# Shaping a nanobody interface against a helix-turn-helix protein

The starting design is a 122-residue nanobody (VHH) that finds no well-defined position on its target, a helix-turn-helix protein from Micromonospora. Every structure and every effect on binding described here comes from computation, not experiment.

Target sequence: MTRRRFSPHALRARRTQLGVSQKKLAEVLNVAPATVCDWENGRKTPANHRLPDLATVLYCPMDDLFEAVAA

Starting nanobody sequence: QVQLQESGGGLVQAGGSLRLSCAASGSTFRLYNPGWYRQAPGKEREFVATIDWEGKTNYADSVKGRFTISRDNAKNTVYLQMNSLKPEDTAVYYCAVRPALFDLGESPPLYWGQGTQVTVSS

Predicted starting complex, target first:
Amino acid sequence: MTRRRFSPHALRARRTQLGVSQKKLAEVLNVAPATVCDWENGRKTPANHRLPDLATVLYCPMDDLFEAVAA
Amino acid sequence: QVQLQESGGGLVQAGGSLRLSCAASGSTFRLYNPGWYRQAPGKEREFVATIDWEGKTNYADSVKGRFTISRDNAKNTVYLQMNSLKPEDTAVYYCAVRPALFDLGESPPLYWGQGTQVTVSS
């Protein structure tokens, strides 16, 4: 069974693909811009309750924001 | 992943008022730009009103000054207050949503309600 974890790289890639700034994403999610920056740089991981909001706002499957561990 | 349910439709005399409600479930409503659309018999579905995640509204010319869209994010609900109703407002009214981050002005809504009938008699 493959373990998966939140991917800062996947978040940044999807946001950039949509042409959305970190500031704009933060505004829609009602978080500080530093919070999005911390997520994308791996300093913090989004709380579990925020993952559905991220998938909704980025209009992608939640699994797209995760990566395999020890692959 | 969003389910939408309209209510508040009915029969009303010309000049009257109705308030439509659209309750959303399944996902966080504040992350969508909801709107109202309508389809009269034999006609194409047409835009009525939208309200974005920042509260900015837009209206079809045919309803400006008579209809007001509003949203209550705490209740996951969008409303359409319809005043000074005319027989030509008779239609099935649909609630629909688009994701908040899309600047695709012409992209169609992603999720639709089932519709509620509004009938305006003379």

Residues are numbered sequentially along each chain, not by an antibody scheme. Each design is made from, and compared with, the best one so far, called the parent. All changes are in the nanobody, within its binding loops CDR1, CDR2 and CDR3.

## The CDR1 and CDR3 loops

The binder bearing Leu101Glu is predicted to underperform the parent. This change puts a negative charge in place of a hydrophobic CDR3 side chain. Neither version docks in a reliable position, so no particular contact accounts for the loss.

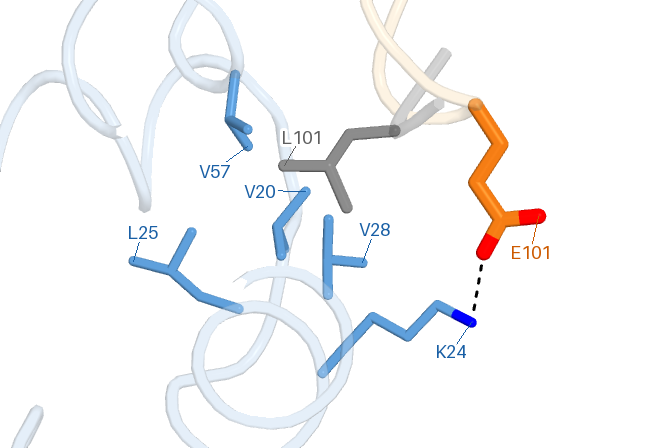
Leu101Glu is shown near target Val20, Lys24, Leu25, Val28 and Val57, with the old side chain in gray, the new one in orange and target residues in blue. In every panel, a dashed line is a polar contact in that particular model; the text counts only contacts that most of the models share.

Ser27Ala + Thr28Val + Arg30Leu likely disfavors complex formation. Together these changes strip two hydroxyl groups and a positive charge from CDR1. The more hydrophobic loop brings no settled binding mode, and the three effects cannot be separated.

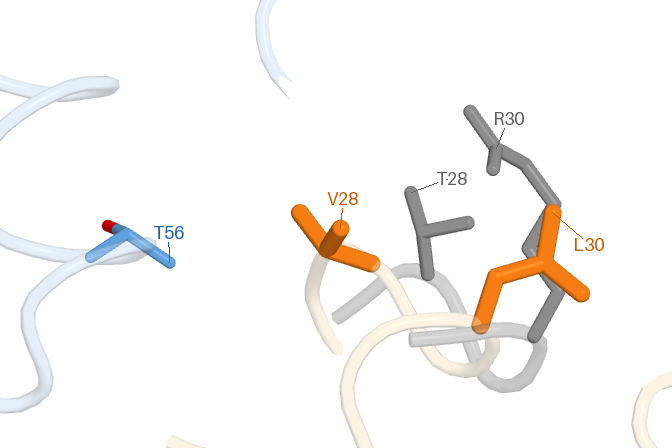
Arg30Leu and Thr28Val are shown with target Thr56, the old binder being laid onto the new pose.

The computed effect of Leu31Glu + Leu101Tyr + Phe102Met on target engagement is a reduction. CDR1 acquires a charge, while CDR3 gains a ring at one position and loses one at the next. The complex remains too uncertain to single out a cause.

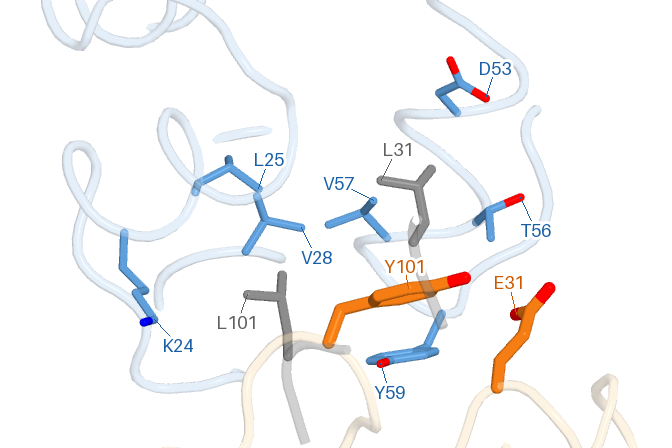
Leu101Tyr and Leu31Glu appear with target Lys24, Leu25, Val28, Asp53, Thr56, Val57 and Tyr59.

For Leu101Asn + Leu110Arg, predicted affinity is compromised. Two CDR3 leucines give way to polar side chains, which cost more to remove from water. That may matter, but the model offers no dependable contacts to confirm it.

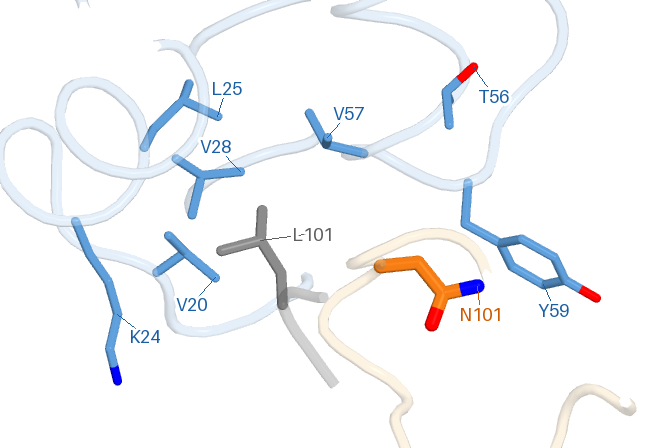
Leu101Asn is drawn with target residues including Val20, Leu25, Val28 and Val57.

When Leu101Trp is introduced into the parent, modelled binding is weakened. Tryptophan keeps the position largely hydrophobic and adds considerable bulk, yet the nanobody still does not settle. A large ring alone is not enough in this parent.

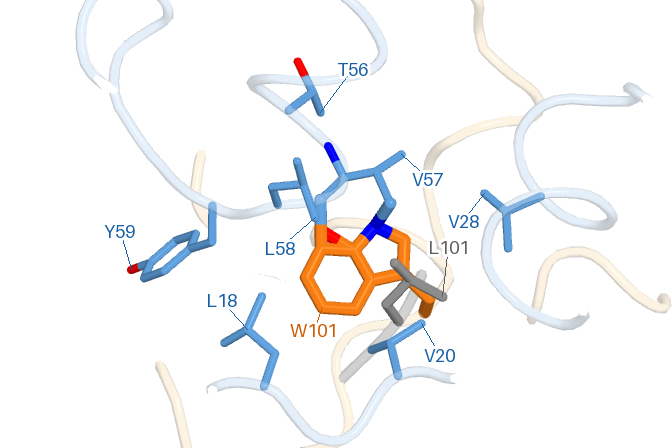
Leu101Trp is shown with target residues including Leu18, Val20, Val28, Val57 and Tyr59.

The binder bearing Ser27Phe + Leu110Gly is predicted to perform about like the parent. It adds a ring to CDR1 and removes a side chain from CDR3, with the docking still unresolved. The changes may each be neutral or may cancel, and the parent is retained.

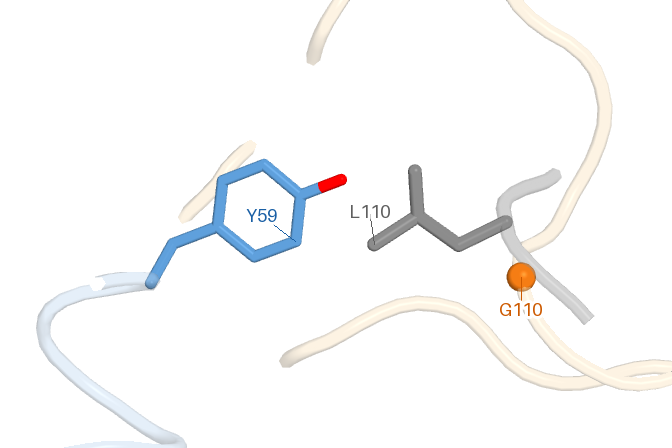
Leu110Gly is shown with target Tyr59.

Arg98Ala + Leu101Phe likely favors complex formation, and by a large margin. A defined interface now appears, with Phe101 lying against target Val20, Lys24, Leu25, Val28 and Val57. These helix and loop residues offer a hydrophobic surface, including the carbon stem of the lysine, that suits a nonpolar ring.

Ala98 makes no lasting contact with the target, although losing the long, charged arginine could help CDR3 take a suitable shape. The credit belongs to the pair, especially as every earlier substitution at position 101 was made with Arg98 present. This design becomes the parent.

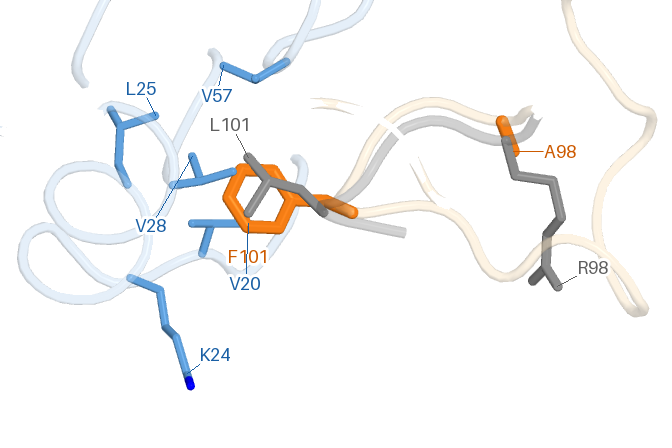
Leu101Phe and Arg98Ala are shown with target Val20, Lys24, Leu25, Val28 and Val57.

## Around target Tyr59 and Asp53

With Leu31Ile + Leu110Ser, target engagement is predicted to fall. In the parent, Leu31 rests on target Val28, Asp53 and Val57; isoleucine keeps the latter two but trades Val28 for Thr56. Leu110 lies against target Tyr59, whereas the small, polar serine has no steady partner.

Nanobody Arg30 gains a hydrogen bond to the backbone of target Glu27 and a contact with target Asn30, but these evidently do not compensate. Either change could be responsible for the loss.

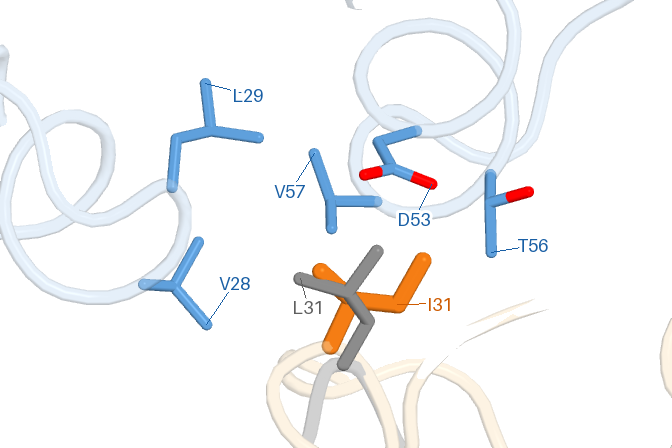
Leu31Ile is drawn with target Val28, Leu29, Asp53, Thr56 and Val57.

For Leu110Ala, predicted affinity is improved. Alanine touches target Tyr59 just as leucine does, so the gain does not come from a new partner. A methyl group may supply enough nonpolar contact while crowding the tyrosine less. Ala110 is carried forward in the new parent.

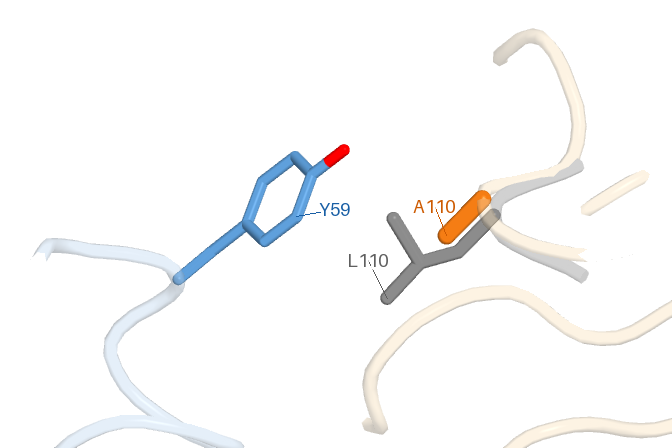
Leu110Ala is shown beside target Tyr59.

When Arg30Pro + Phe101Asn + Phe102Trp is introduced, modelled binding is greatly weakened. The defined binding mode disappears, and with it three sets of contacts. The parent's Arg30 hydrogen-bonds to the backbone of target Val28 and Leu29, which proline cannot do. Phe101 covers the hydrophobic surface, a poor setting for a small amide, and Phe102 lies on target Leu18 and Tyr59, where tryptophan may be too large. Any of the three could explain the result.

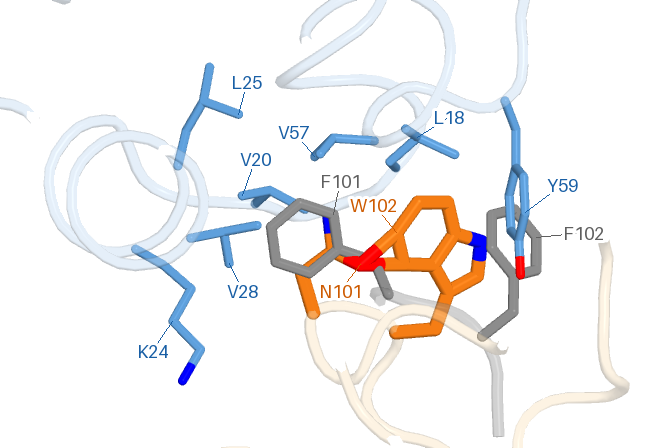
Phe101Asn and Phe102Trp appear with target Leu18, Val20, Lys24, Leu25, Val28, Val57 and Tyr59.

The binder bearing Thr28Asn + Gly55Glu + Asp103Tyr is predicted to outperform the parent. Nanobody Asn28 hydrogen-bonds to target Asp53, as the threonine did. Position 55 in CDR2 and position 103 in CDR3 have no persistent target contact before or after. Better hydrogen-bond geometry or altered loop conformations are possible, but the contacts do not explain the gain. All three changes pass into the new parent.

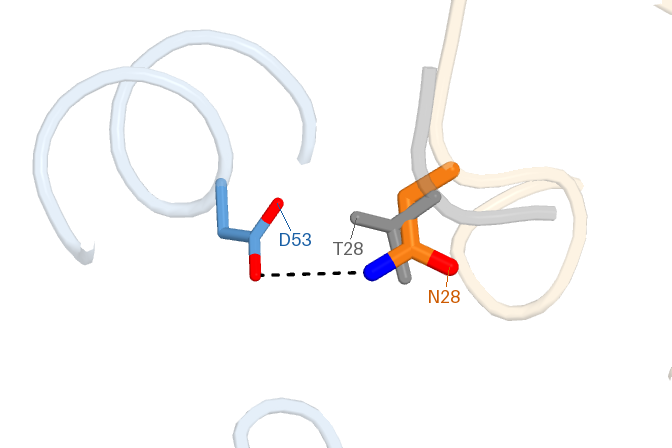
Thr28Asn is shown with target Asp53.

Asn28Glu + Phe102Leu likely disfavors complex formation strongly. Glutamate replaces the hydrogen bond to target Asp53 with a close approach of two negative charges. Leu102 keeps target Tyr59 but no longer reaches target Leu18. Elsewhere, nanobody Leu31 slips off target Val28, while Arg30 gains a hydrogen bond to the backbone of target Leu29. Repulsion and reduced packing are both plausible causes.

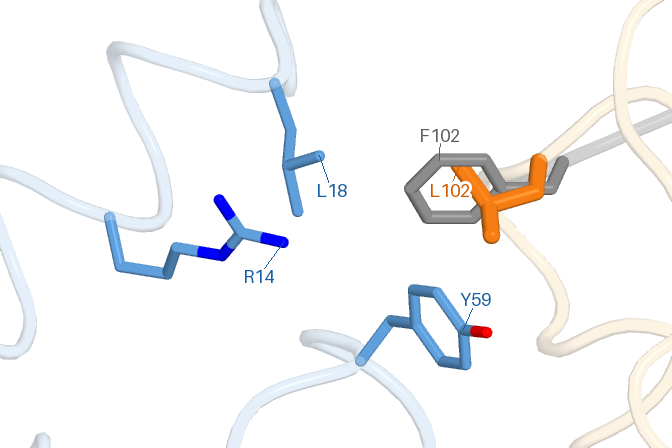
Phe102Leu is drawn with target Arg14, Leu18 and Tyr59.

## CDR2 and the neighboring CDR3 contacts

The computed effect of Trp53Tyr + Glu54Tyr + Phe102Tyr is a large drop in target engagement. Nanobody Trp53 spans target Lys24, Glu27 and Val28 along one helix, whereas the smaller tyrosine reaches only Val28. Glu54 forms a salt bridge with target Lys24 while sitting close to the like-charged Glu27. Tyr54 removes that repulsion and hydrogen-bonds to Glu27, but gives up the salt bridge.

Tyr102 retains both target Leu18 and Tyr59, while nanobody Asn28 loses its hydrogen bond to target Asp53. The visible losses thus lie in CDR2 and CDR1, though the added hydroxyl at position 102 may also carry a cost.

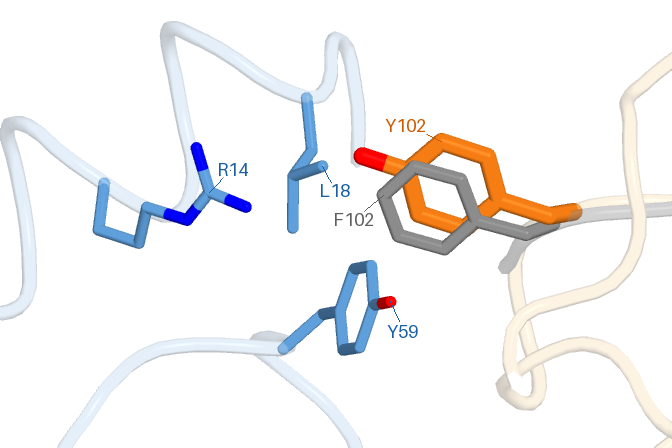
Phe102Tyr is shown with target Arg14, Leu18 and Tyr59.

For Glu54Asp + Pro99Leu, predicted affinity is severely compromised. The nanobody no longer docks in a reliable position. Aspartate keeps the charge of Glu54 but is one carbon shorter, and may struggle to reach target Lys24. Leucine replaces a proline that both contacts target Tyr59 and restricts the CDR3 backbone. This design cannot distinguish the two explanations.

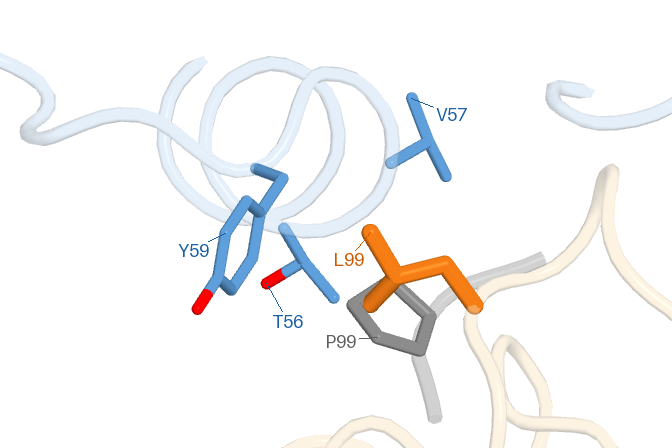
Pro99Leu appears with target Thr56, Val57 and Tyr59.

## The target surface from Asp53 to Tyr59

When Leu31His is introduced, modelled binding is weakened. The parent's Leu31 fits against target Val28, Asp53, Thr56 and Val57. Histidine keeps three of these and adds a hydrogen bond to the backbone of Val28, but loses Thr56. Nanobody Asn28 also loses its bond to target Asp53. A flat, polar ring seems to fit this partly hydrophobic spot less well than leucine, despite the new hydrogen bond.

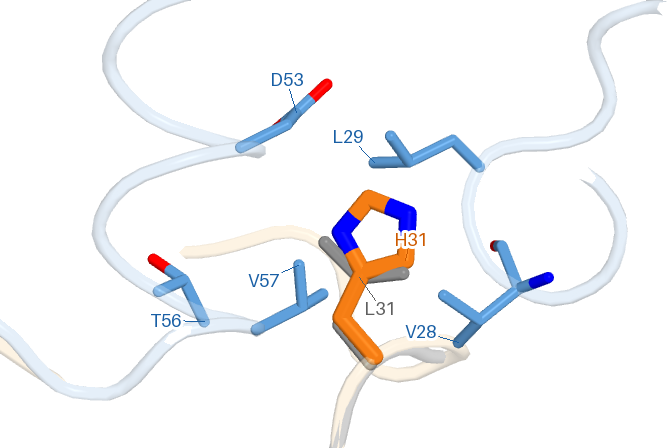
Leu31His is drawn with target Val28, Leu29, Asp53, Thr56 and Val57.

The binder bearing Tyr32Ser is predicted to fall far short of the parent. Tyr32 leans on target Thr56, whereas serine makes no stable contact, and the neighboring Leu31 loses Thr56 as well. Both tyrosine and serine carry a hydroxyl, so the ring's bulk and reach are probably what count, perhaps also by bracing CDR1.

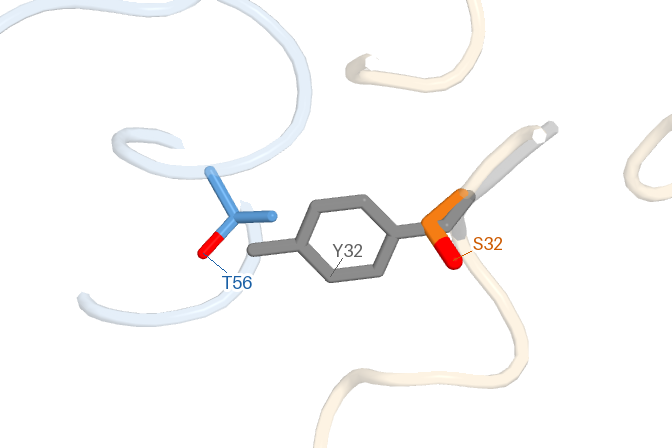
Tyr32Ser is shown with target Thr56.

Pro99Ile likely disfavors complex formation to a large degree. Isoleucine still touches target Tyr59, so the contacts alone do not explain the loss. Proline's compact ring may hold CDR3 in a shape that presents Phe101 and Phe102 to the target. That inference also fits the earlier design containing Pro99Leu, and here the cost of replacing proline is seen in isolation.

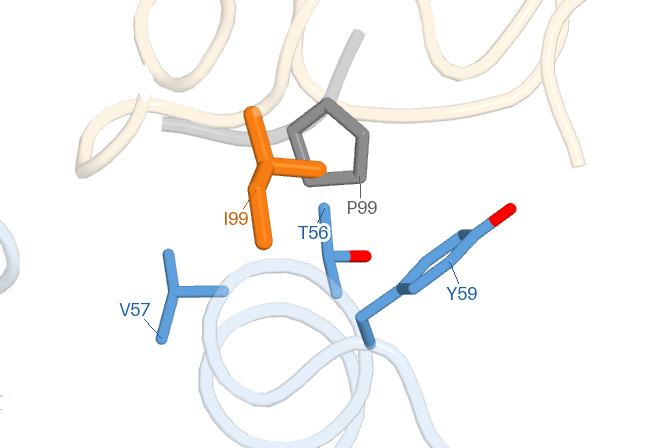
Pro99Ile appears with target Thr56, Val57 and Tyr59.

With Asn28Arg, predicted target engagement is comparable to the parent's. Arginine replaces the hydrogen bond to target Asp53 with a salt bridge and lies against target Pro52 and Asp53. Nanobody Arg30 also forms a salt bridge to that aspartate. The cost of desolvating charges and ordering long side chains may offset these additions. The parent keeps Asn28.

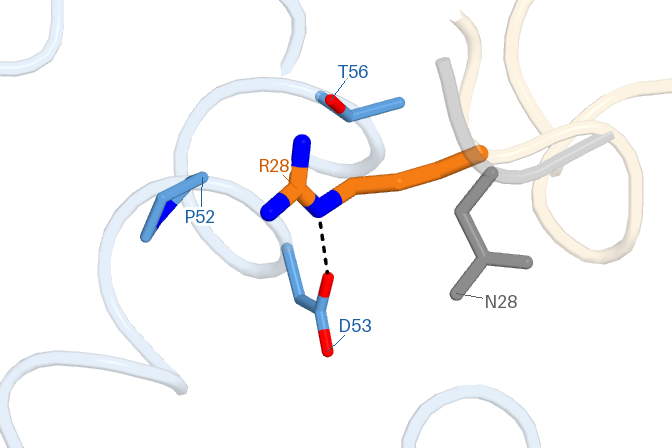
Asn28Arg is drawn with target Pro52, Asp53 and Thr56.

For Phe102Val + Ala110Leu, predicted affinity is heavily compromised. Where Phe102 bridges target Leu18 and Tyr59, the short valine only grazes Tyr59. Leu110 keeps its contact with that tyrosine but reverses an earlier favorable change. Both changes may contribute, and their shares are unknown.

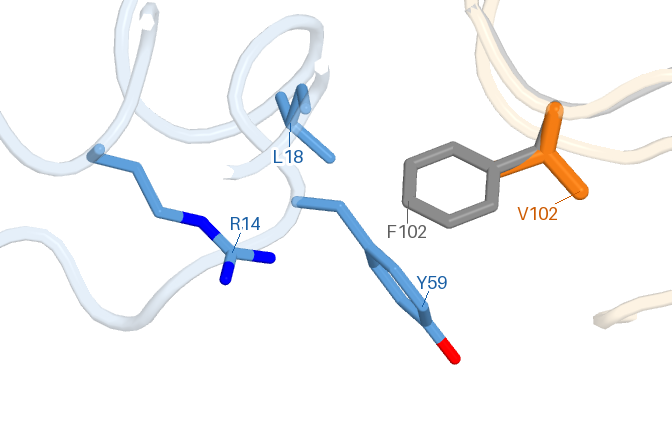
Phe102Val is shown with target Arg14, Leu18 and Tyr59.

## What the target asks of a binder

The best design overall carries Thr28Asn + Gly55Glu + Arg98Ala + Leu101Phe + Asp103Tyr + Leu110Ala. It is predicted to bind far better than the starting nanobody, through a confidently modelled interface.

Best nanobody sequence: QVQLQESGGGLVQAGGSLRLSCAASGSNFRLYNPGWYRQAPGKEREFVATIDWEEKTNYADSVKGRFTISRDNAKNTVYLQMNSLKPEDTAVYYCAVAPAFFYLGESPPAYWGQGTQVTVSS

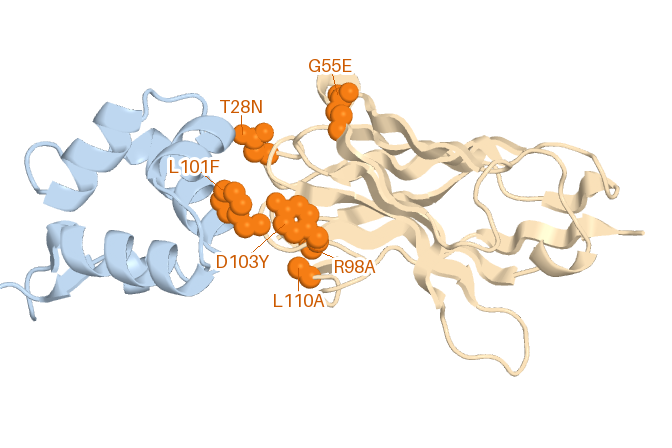
The whole final complex is shown with the target in pale blue, the binder in pale orange and the side chains that differ from the start as orange spheres.

The predictions favor a hydrophobic core supplied by CDR3. Phe101, introduced together with Ala98, covers target Val20, Lys24, Leu25, Val28 and Val57, and Phe102 bridges target Leu18 and Tyr59. That tyrosine also meets two compact nanobody residues: proline, preferred at 99, and alanine, preferred to leucine at 110. Every design replacing Phe102 scores far worse in the model, although each carries other changes too.

In CDR1, the predictions favor leucine at 31 and the ring of Tyr32, which share target Thr56. Nanobody position 28 suits a hydrogen-bond donor for target Asp53, with asparagine and arginine about equal, while Arg30 bonds to the backbone of target Val28. In CDR2, the favored arrangement has the broad ring of Trp53 along the target helix and Glu54 paired with target Lys24, though neither is tested alone.

The computed results argue against replacing Pro99, shrinking Tyr32 or putting histidine at 31. With less certainty, because other changes accompany them, they also discourage polar residues at 101, smaller side chains at 102 and a negative charge facing target Asp53. On this target, added hydrogen bonds and salt bridges do not by themselves improve predicted binding, and the favored designs keep their nonpolar packing intact.